Biochemist: An isoleucine sits among acidic and polar neighbours on a helix of our target, a ribbon-helix-helix domain-containing protein from Alphaproteobacteria.

The target's sequence is: MEKRSITISKHKTSVSLEPEYWDIIDNISIEKGLSISGVIELIDKEKNGNNLASEIRVYALNYLIKLSKKSLV

The starting binder, a nanobody, is: QWQLVESGGGLVQAGGSLRLSCTASGRISDVPPEGWYRQTAGNEREWVAFINRYGNLYYADSVKGRFTISRDNAKNTVYLQMNSLKPEDTAVYYCARLARDRYTGEYPLYWGQGTPVTVSS

Predicted complex (target, then binder):
């Protein structure tokens, strides 16, 4: 587990994820041109009371699914 | 706090090549994900390429096969080799790095000032 400090709506929190998930979030961050907190804030605004780490993992999974479909030509 | 400095831009004829460099001034404890963007007048910045911490390379469809991203960790420098340049590649090119801010513990995206590239027909 890797813990990072994240600011959401001006409130500082920490998020712990497996390093493999942080690798995916890092890729999304640089592809979108957003900070890590910026990416997490996008995800957080869509969650409906669910655990933030769980929502981030699902988001990362969906990103990989989308990438794999583009590679299957 | 460290800064990113791009260099290597300029004027080149279509079909030509340029190599852009992006050097970080200061120490980085990790090997960050690093990327290149470009921006034409009146448009948003467009992602071009990035290299992750493990050395995996990613390219926008518009530059695949023509551009190559690489990294020299000893020099704190990331490169963009641009071959077979087209007038459509004319833009200001920016580098970006995702790295930990040791004072806040957060992961901001750091940007350079940009280097202009003009490809004449």
């Amino acid at each position: 587990m890797e813990k990072r400090s994240i600011t959401i709506s001006k409130h500082k929190t920490s998020v712990s994820l497996e390093p493999e998930y942080w690798d995916i979030i890092d890729n999304i961050s640089i592809e979108k041109g957003l900070s890590i907190s910026g990416v997490i804030e996008l995800i957080d605004k869509e969650k409906n009371g669910n655990n933030l780490a769980s929502e981030i993992r699902v988001y990362a999974l969906n990103y990989l699914i989308k990438l794999s479909k583009k590679s299957l030509v | 706090q460290w800064q990113l400095v791009e260099s290597g831009g300029g004027l080149v004829q279509a079909g030509g090549s340029l190599r852009l460099s992006c050097t970080a001034s200061g120490r980085i404890s990790d090997v960050p994900p690093e990327g290149w963007y470009r921006q034409t007048a009146g448009n948003e910045r467009e992602w071009v390429a990035f290299i992750n911490r493990y050395g995996n390379l990613y390219y926008a469809d518009s530059v695949k096969g023509r551009f190559t991203i690489s990294r020299d960790n000893a020099k704190n420098t990331v490169y963009l080799q641009m071959n077979s340049l087209k007038p459509e590649d004319t833009a200001v090119y920016y580098c970006a790095r995702l790295a930990r801010d040791r004072y806040t513990g957060e992961y901001p995206l750091y940007w350079g000032q940009g280097t202009p590239v003009t490809v004449s027909s």

How does the nanobody meet that residue?

Structural biologist: That is target I30, with both chains numbered sequentially rather than by an antibody scheme. Binder P33 and F50 rest against it, and binder Y37 hydrogen-bonds to its backbone. All the structures, and all the verdicts on whether binding rises, falls or holds, are computed rather than measured.

Biochemist: The first trial changes the binder by E106R+L109F. Is that predicted to be worth keeping?

Structural biologist: No, predicted binding declines sharply. Binder E106 hydrogen-bonds to target T7 and S37, while binder L109 lies against target G33 and L34. Arginine may be a poor substitute for a hydrogen-bond acceptor, but the variant has no reliable bound structure to confirm that. The start remains the running best.

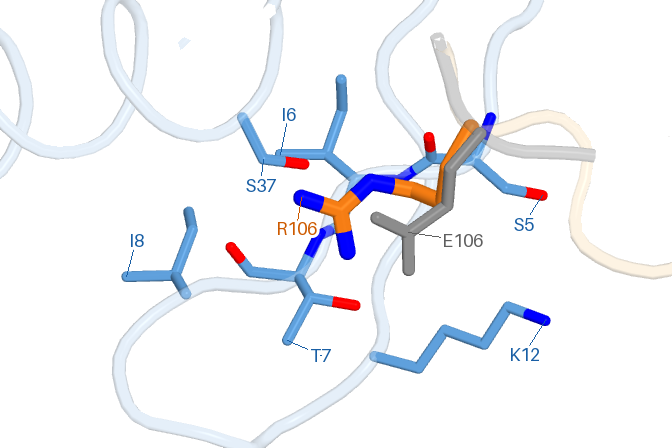
E106R is overlaid on the earlier design's pose, with the old side chain gray, the new one orange and target residues, including T7 and S37, blue. Dashes in these pictures mark polar contacts in a single prediction; only those that persist from model to model count as bonds in the text.

Biochemist: Is P33A+Y58D+L98Y predicted to improve on the running best?

Structural biologist: No, it is a large step backward, with no dependable placement on the target. Binder L98 fits against target D26, S29 and I36, where tyrosine may be too bulky. The trial also trims binder P33 and adds an acid near an already acidic helix, so the cause is uncertain.

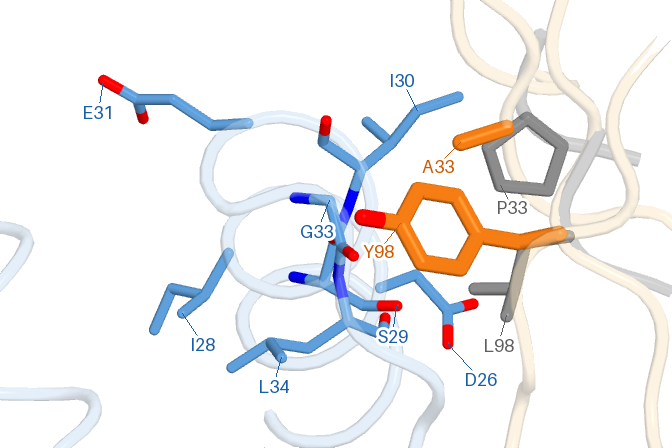
L98Y and P33A are laid onto the earlier pose beside target D26, S29 and I30.

Biochemist: Is the target expected to be bound less tightly after E34I+Y54T+Y107H?

Structural biologist: Yes, far less tightly, and no convincing complex emerges. Binder Y54 hydrogen-bonds to target D23, and binder Y107 lies against target R4 and I36, whereas binder E34 only grazes target I30. Replacing the tyrosines may cost packing, though no single change is isolated.

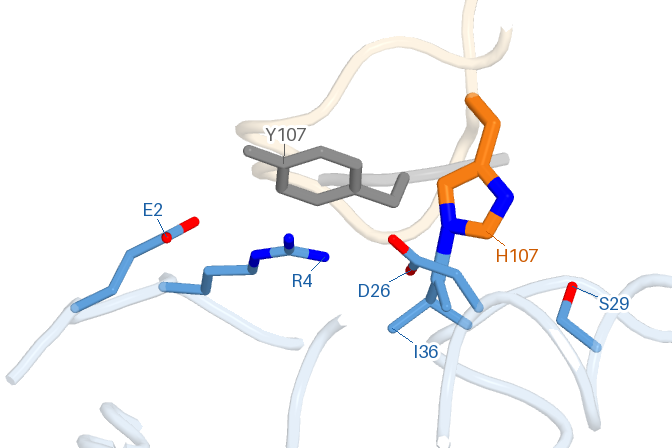
Y107H is shown with target R4, D26 and I36.

Biochemist: Should G105E+P108R count as a predicted gain of binding?

Structural biologist: No, it is about neutral, so neither change is carried forward. Before and after, binder positions 105 and 108 merely brush target S5 and S35 respectively, which probably explains their tolerance of charged side chains. Binder F50 picks up contact with target E31, without evident benefit.

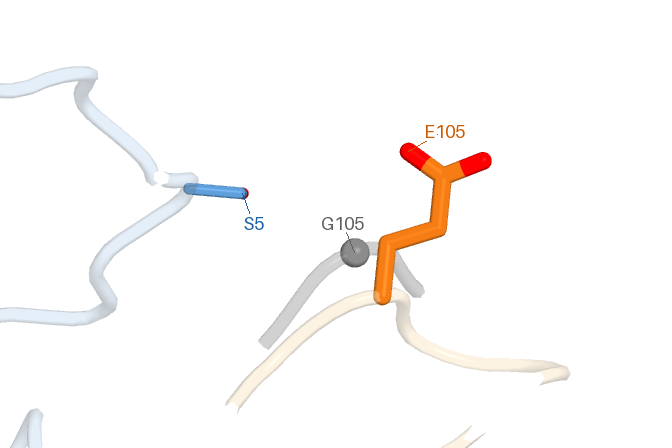
G105E is shown beside target S5.

Biochemist: Would L98N+Y107F+P108S be worth adopting?

Structural biologist: No, computed binding falls steeply, and the binder cannot be placed with confidence. Binder L98 and Y107 both cover target I36. Phenylalanine keeps an aromatic ring and position 108 is peripheral, so I suspect the polar asparagine most, though that is an inference.

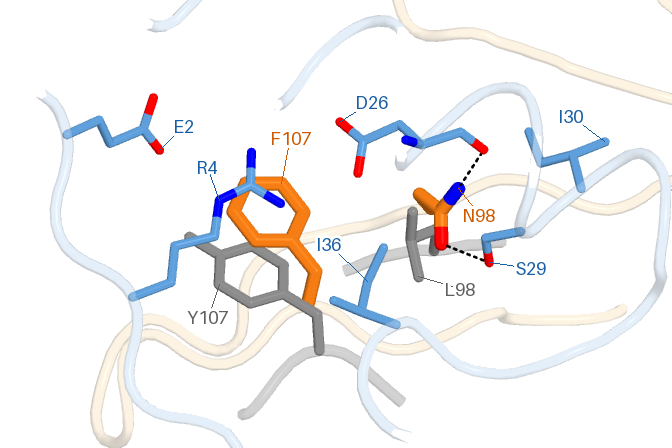
L98N and Y107F appear with target R4, D26, S29 and I36.

Biochemist: Does Y107L+L109N come out ahead of the running best?

Structural biologist: No, it is predicted to fall far behind. Binder Y107 and L109, both in the CDR3 loop, cover target R4, I36, G33 and L34 between them. Removing the ring and making the leucine polar plausibly weakens that patch, but the new contacts cannot be established.

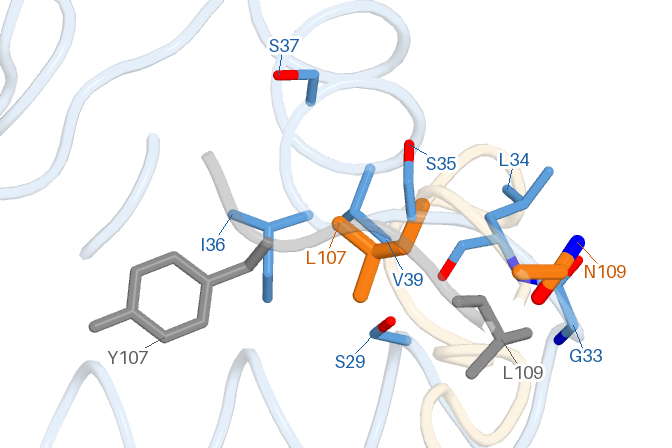
Y107L and L109N are superimposed on the earlier pose near target G33, L34 and I36.

Biochemist: Will N56R+Y107K loosen the modelled grip on the target?

Structural biologist: Yes, predicted binding is weaker, and the bound arrangement is uncertain. Binder N56 has no consistent contact to lose. Lysine at binder position 107 would put a positive charge where a ring lies against target R4, so repulsion is a reasonable guess.

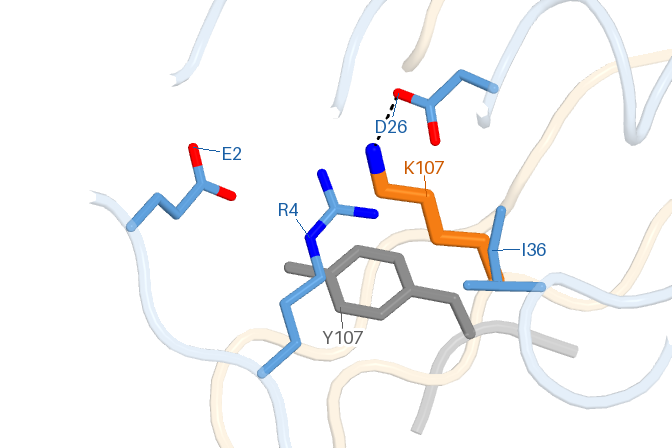
Y107K is shown among target E2, R4, D26 and I36.

Biochemist: Is E34F+G35K+Y107L a gain-of-binding variant?

Structural biologist: No, it shows a large predicted loss and yields no trustworthy complex. Binder E34 and G35 only skim target I30, and larger side chains there might disturb the nanobody's own packing. The ring of binder Y107 also goes, so the effects cannot be separated.

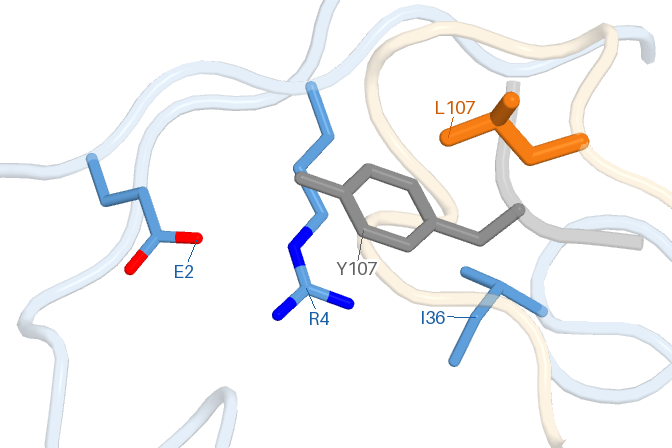
Y107L is overlaid on the earlier pose with target E2, R4 and I36.

Biochemist: If P32R+Y54N were adopted, would it be worth keeping?

Structural biologist: Yes, predicted binding improves, and this becomes the running best. Binder N54 keeps the hydrogen bond to target D23 while giving up the tyrosine's packing there. Neither proline nor arginine at binder position 32 holds a steady contact in this comparison, so the contacts do not explain the gain.

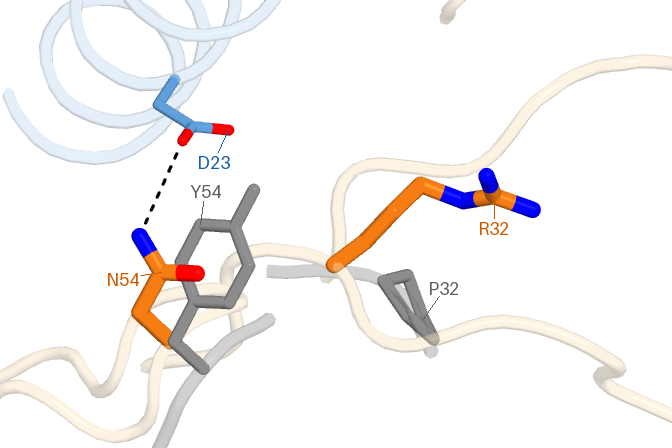
Y54N and P32R are shown with target D23.

Biochemist: Is G35M+L98E+G105W an improvement on that new running best?

Structural biologist: No, it is a major predicted setback, without a credible bound structure. Glutamate at binder position 98 would bring a negative charge beside target D26 and remove hydrophobic cover from target I36. Enlarging two binder glycines could also strain the backbone or crowd its neighbours.

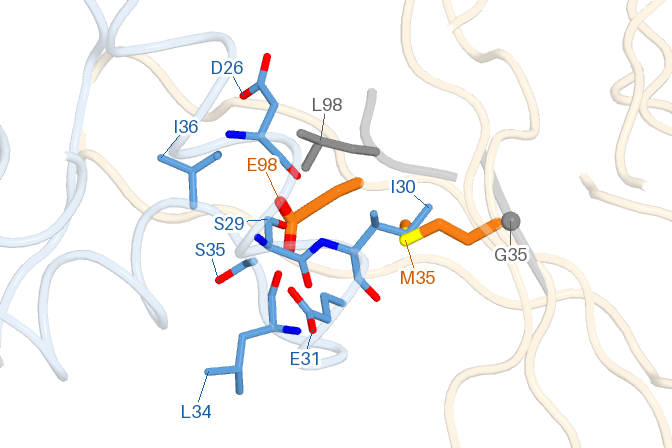
L98E and G35M are laid onto the earlier pose near target D26, I30 and I36.

Biochemist: Will the target be held less tightly after Y107D+L109W?

Structural biologist: Yes, much less tightly by prediction, and the new contacts are unresolved. Aspartate might seem a natural partner for target R4, but it lacks the broad surface that tyrosine lays against target R4 and I36. Tryptophan may also be too large beside target G33 and L34.

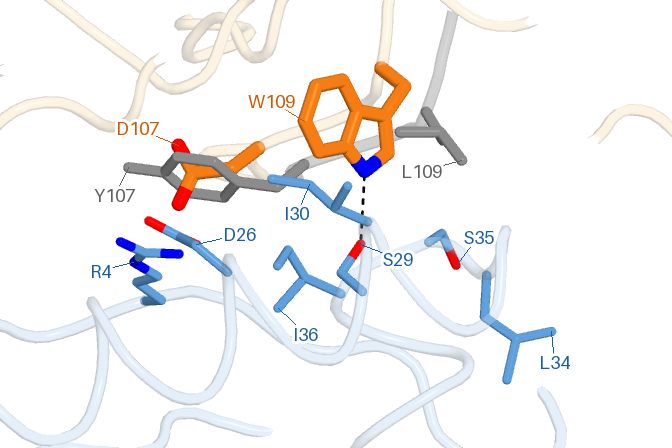
L109W and Y107D appear with target R4, L34 and I36.

Biochemist: Should L98V+Y107L be considered a gain?

Structural biologist: No, modelled binding drops heavily, leaving no well-defined complex. Both replacements are hydrophobic, but both shrink side chains that meet target I36. That suggests this patch needs reach and shape as well as nonpolar character.

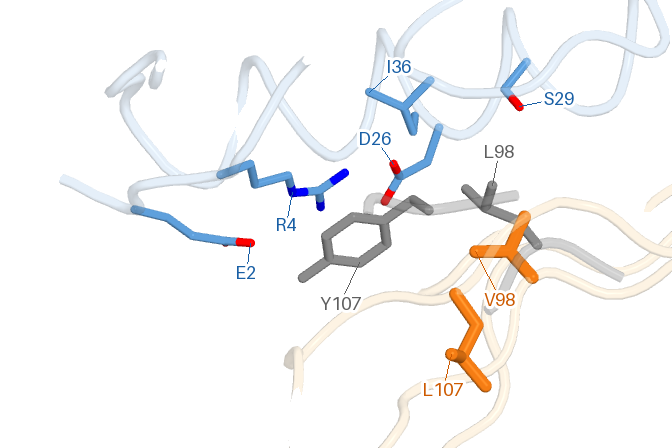
Y107L and L98V are superimposed on the earlier pose beside target R4, D26, S29 and I36.

Biochemist: Would P33A+L98N earn a place in the design?

Structural biologist: No, predicted binding declines. Binder A33 still touches target I30 and binder N98 still touches target I36, but both positions lose target D26, and position 98 also loses target S29. Binder Y37 gains packing on target G33 and drops a hydrogen bond to the backbone of target E31. Thinner coverage of the helix may be the cost.

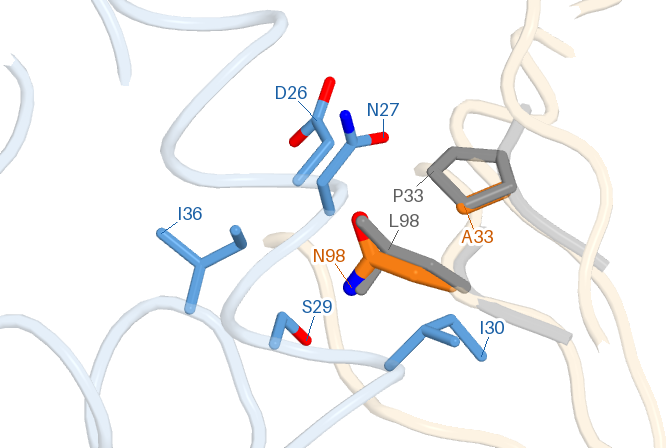
L98N and P33A are shown with target D26, S29, I30 and I36.

Biochemist: Is P33A+N54R+P108L predicted to beat the running best?

Structural biologist: Yes, it is an improvement, and all three changes are carried forward. Binder R54 lies against target D23 and forms a salt bridge where asparagine offers a hydrogen bond. That is the likeliest benefit, though it is not isolated. Binder A33 keeps only target I30, and binder L108 hardly reaches target S35. The gain comes despite binder Y37 losing hydrogen bonds to the backbone of target E31 and G33, and binder L98 losing target S29.

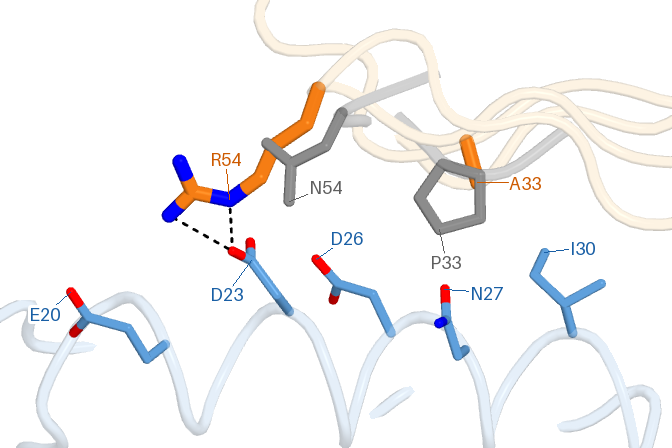
P33A and N54R appear with target D23, D26 and I30.

Biochemist: Does N52H+Y107R weaken the expected hold on the target?

Structural biologist: Yes, greatly, and the prediction settles on no clear placement. Binder N52 makes only glancing contact with target N27. Arginine at binder position 107 would replace the ring with a positive charge next to target R4, which looks the more damaging change.

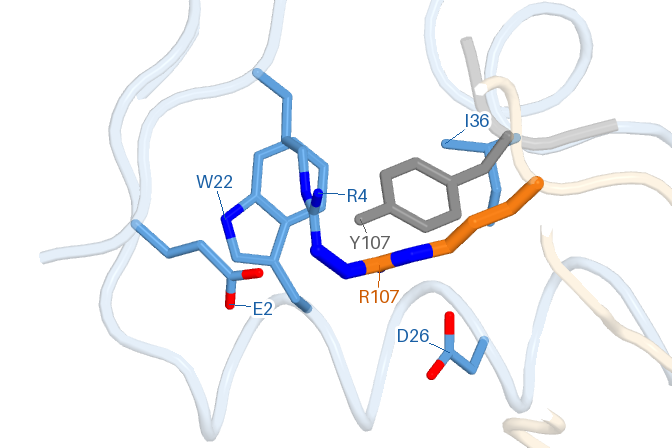
Y107R is shown among target E2, R4, W22, D26 and I36.

Biochemist: Does R53L+Y107F qualify as a gain-of-binding variant?

Structural biologist: No, predicted binding is about level, so the running best stands. Binder F107 keeps the packing on target R4 and I36 and the main-chain hydrogen bond with I36, suggesting that the tyrosine hydroxyl is dispensable. Salt bridges from binder R53 to target D23 and from binder R32 to target E2, both present in the running best, disappear with little net effect.

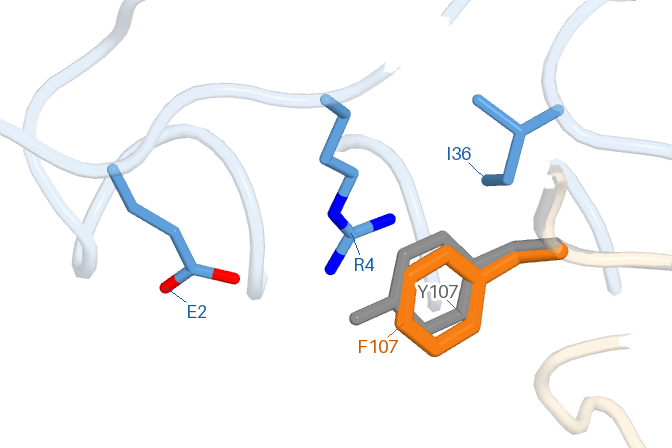
Y107F appears beside target E2, R4 and I36.

Biochemist: Would R32K+T104S be worth keeping?

Structural biologist: Yes, computed binding improves, making this the running best. Binder K32 retains the salt bridge to target E2 and contact with target D26, and adds packing against target R4 despite their like charges. Binder S104 gives up faint contacts with target S5 and K12. Binder R53 and E106 gain hydrogen bonds to the backbone of target P19 and T7 respectively, although R53 also nears the positive target R4. The benefit may be spread across these adjustments.

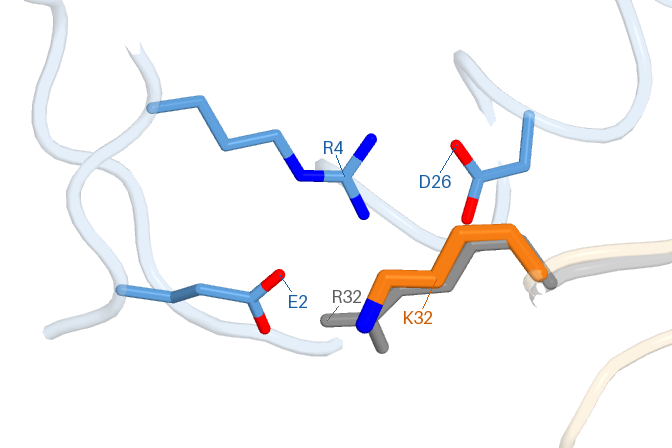
R32K is shown with target E2, R4 and D26.

Biochemist: Is L98F+Y107P predicted to improve on the running best?

Structural biologist: No, it is a long step backward, with no reliable bound arrangement. Proline removes the aromatic ring and has no backbone NH, which could disrupt the main-chain pairing of binder position 107 with target I36. Phenylalanine may also crowd the space that binder L98 fills by target D26 and I36.

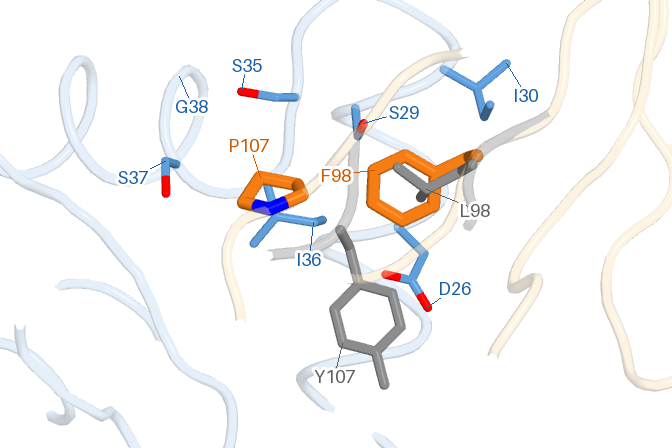
Y107P and L98F are overlaid on the earlier pose near target D26, S35, I36 and S37.

Biochemist: Which design ranks highest overall?

Structural biologist: The one carrying P32K+P33A+Y54R+T104S+P108L relative to the start. It is predicted to bind far better than the starting design, with a confidently modelled interface.

Its sequence is: QWQLVESGGGLVQAGGSLRLSCTASGRISDVKAEGWYRQTAGNEREWVAFINRRGNLYYADSVKGRFTISRDNAKNTVYLQMNSLKPEDTAVYYCARLARDRYSGEYLLYWGQGTPVTVSS

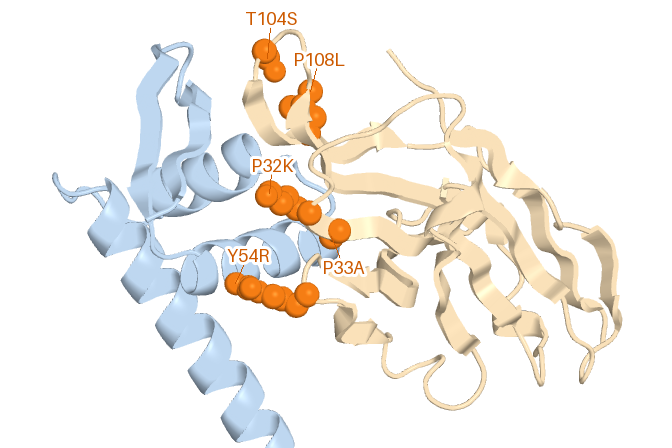
The whole final complex is shown with the target pale blue, the binder pale orange and the side chains that differ from the start as orange spheres.

Biochemist: So what does this target want from a binder?

Structural biologist: The predictions favor tyrosine or phenylalanine at binder position 107, against target R4 and I36, and leucine at binder position 98, against target D26 and I36. They also favor keeping binder L109 on the target's G33 and L34 loop, and binder E106 hydrogen-bonded to target T7 and S37. Binder A33, Y37, W47 and F50 cover the helix around target I30 and E31, although the three aromatics are never varied.

Around that core, the best design sets positive side chains against target acids, with binder K32 meeting target E2 and binder R54 meeting target D23. Binder R53 reaches both acids but appears more replaceable, and binder position 108 accepts quite different side chains.

The predictions argue against charged, aliphatic or proline replacements at binder position 107, and histidine fares no better. They likewise disfavor polar, smaller or aromatic side chains at binder position 98, and bulk in place of binder G35. Because every trial combines changes, each of these preferences is an inference from the pattern across variants.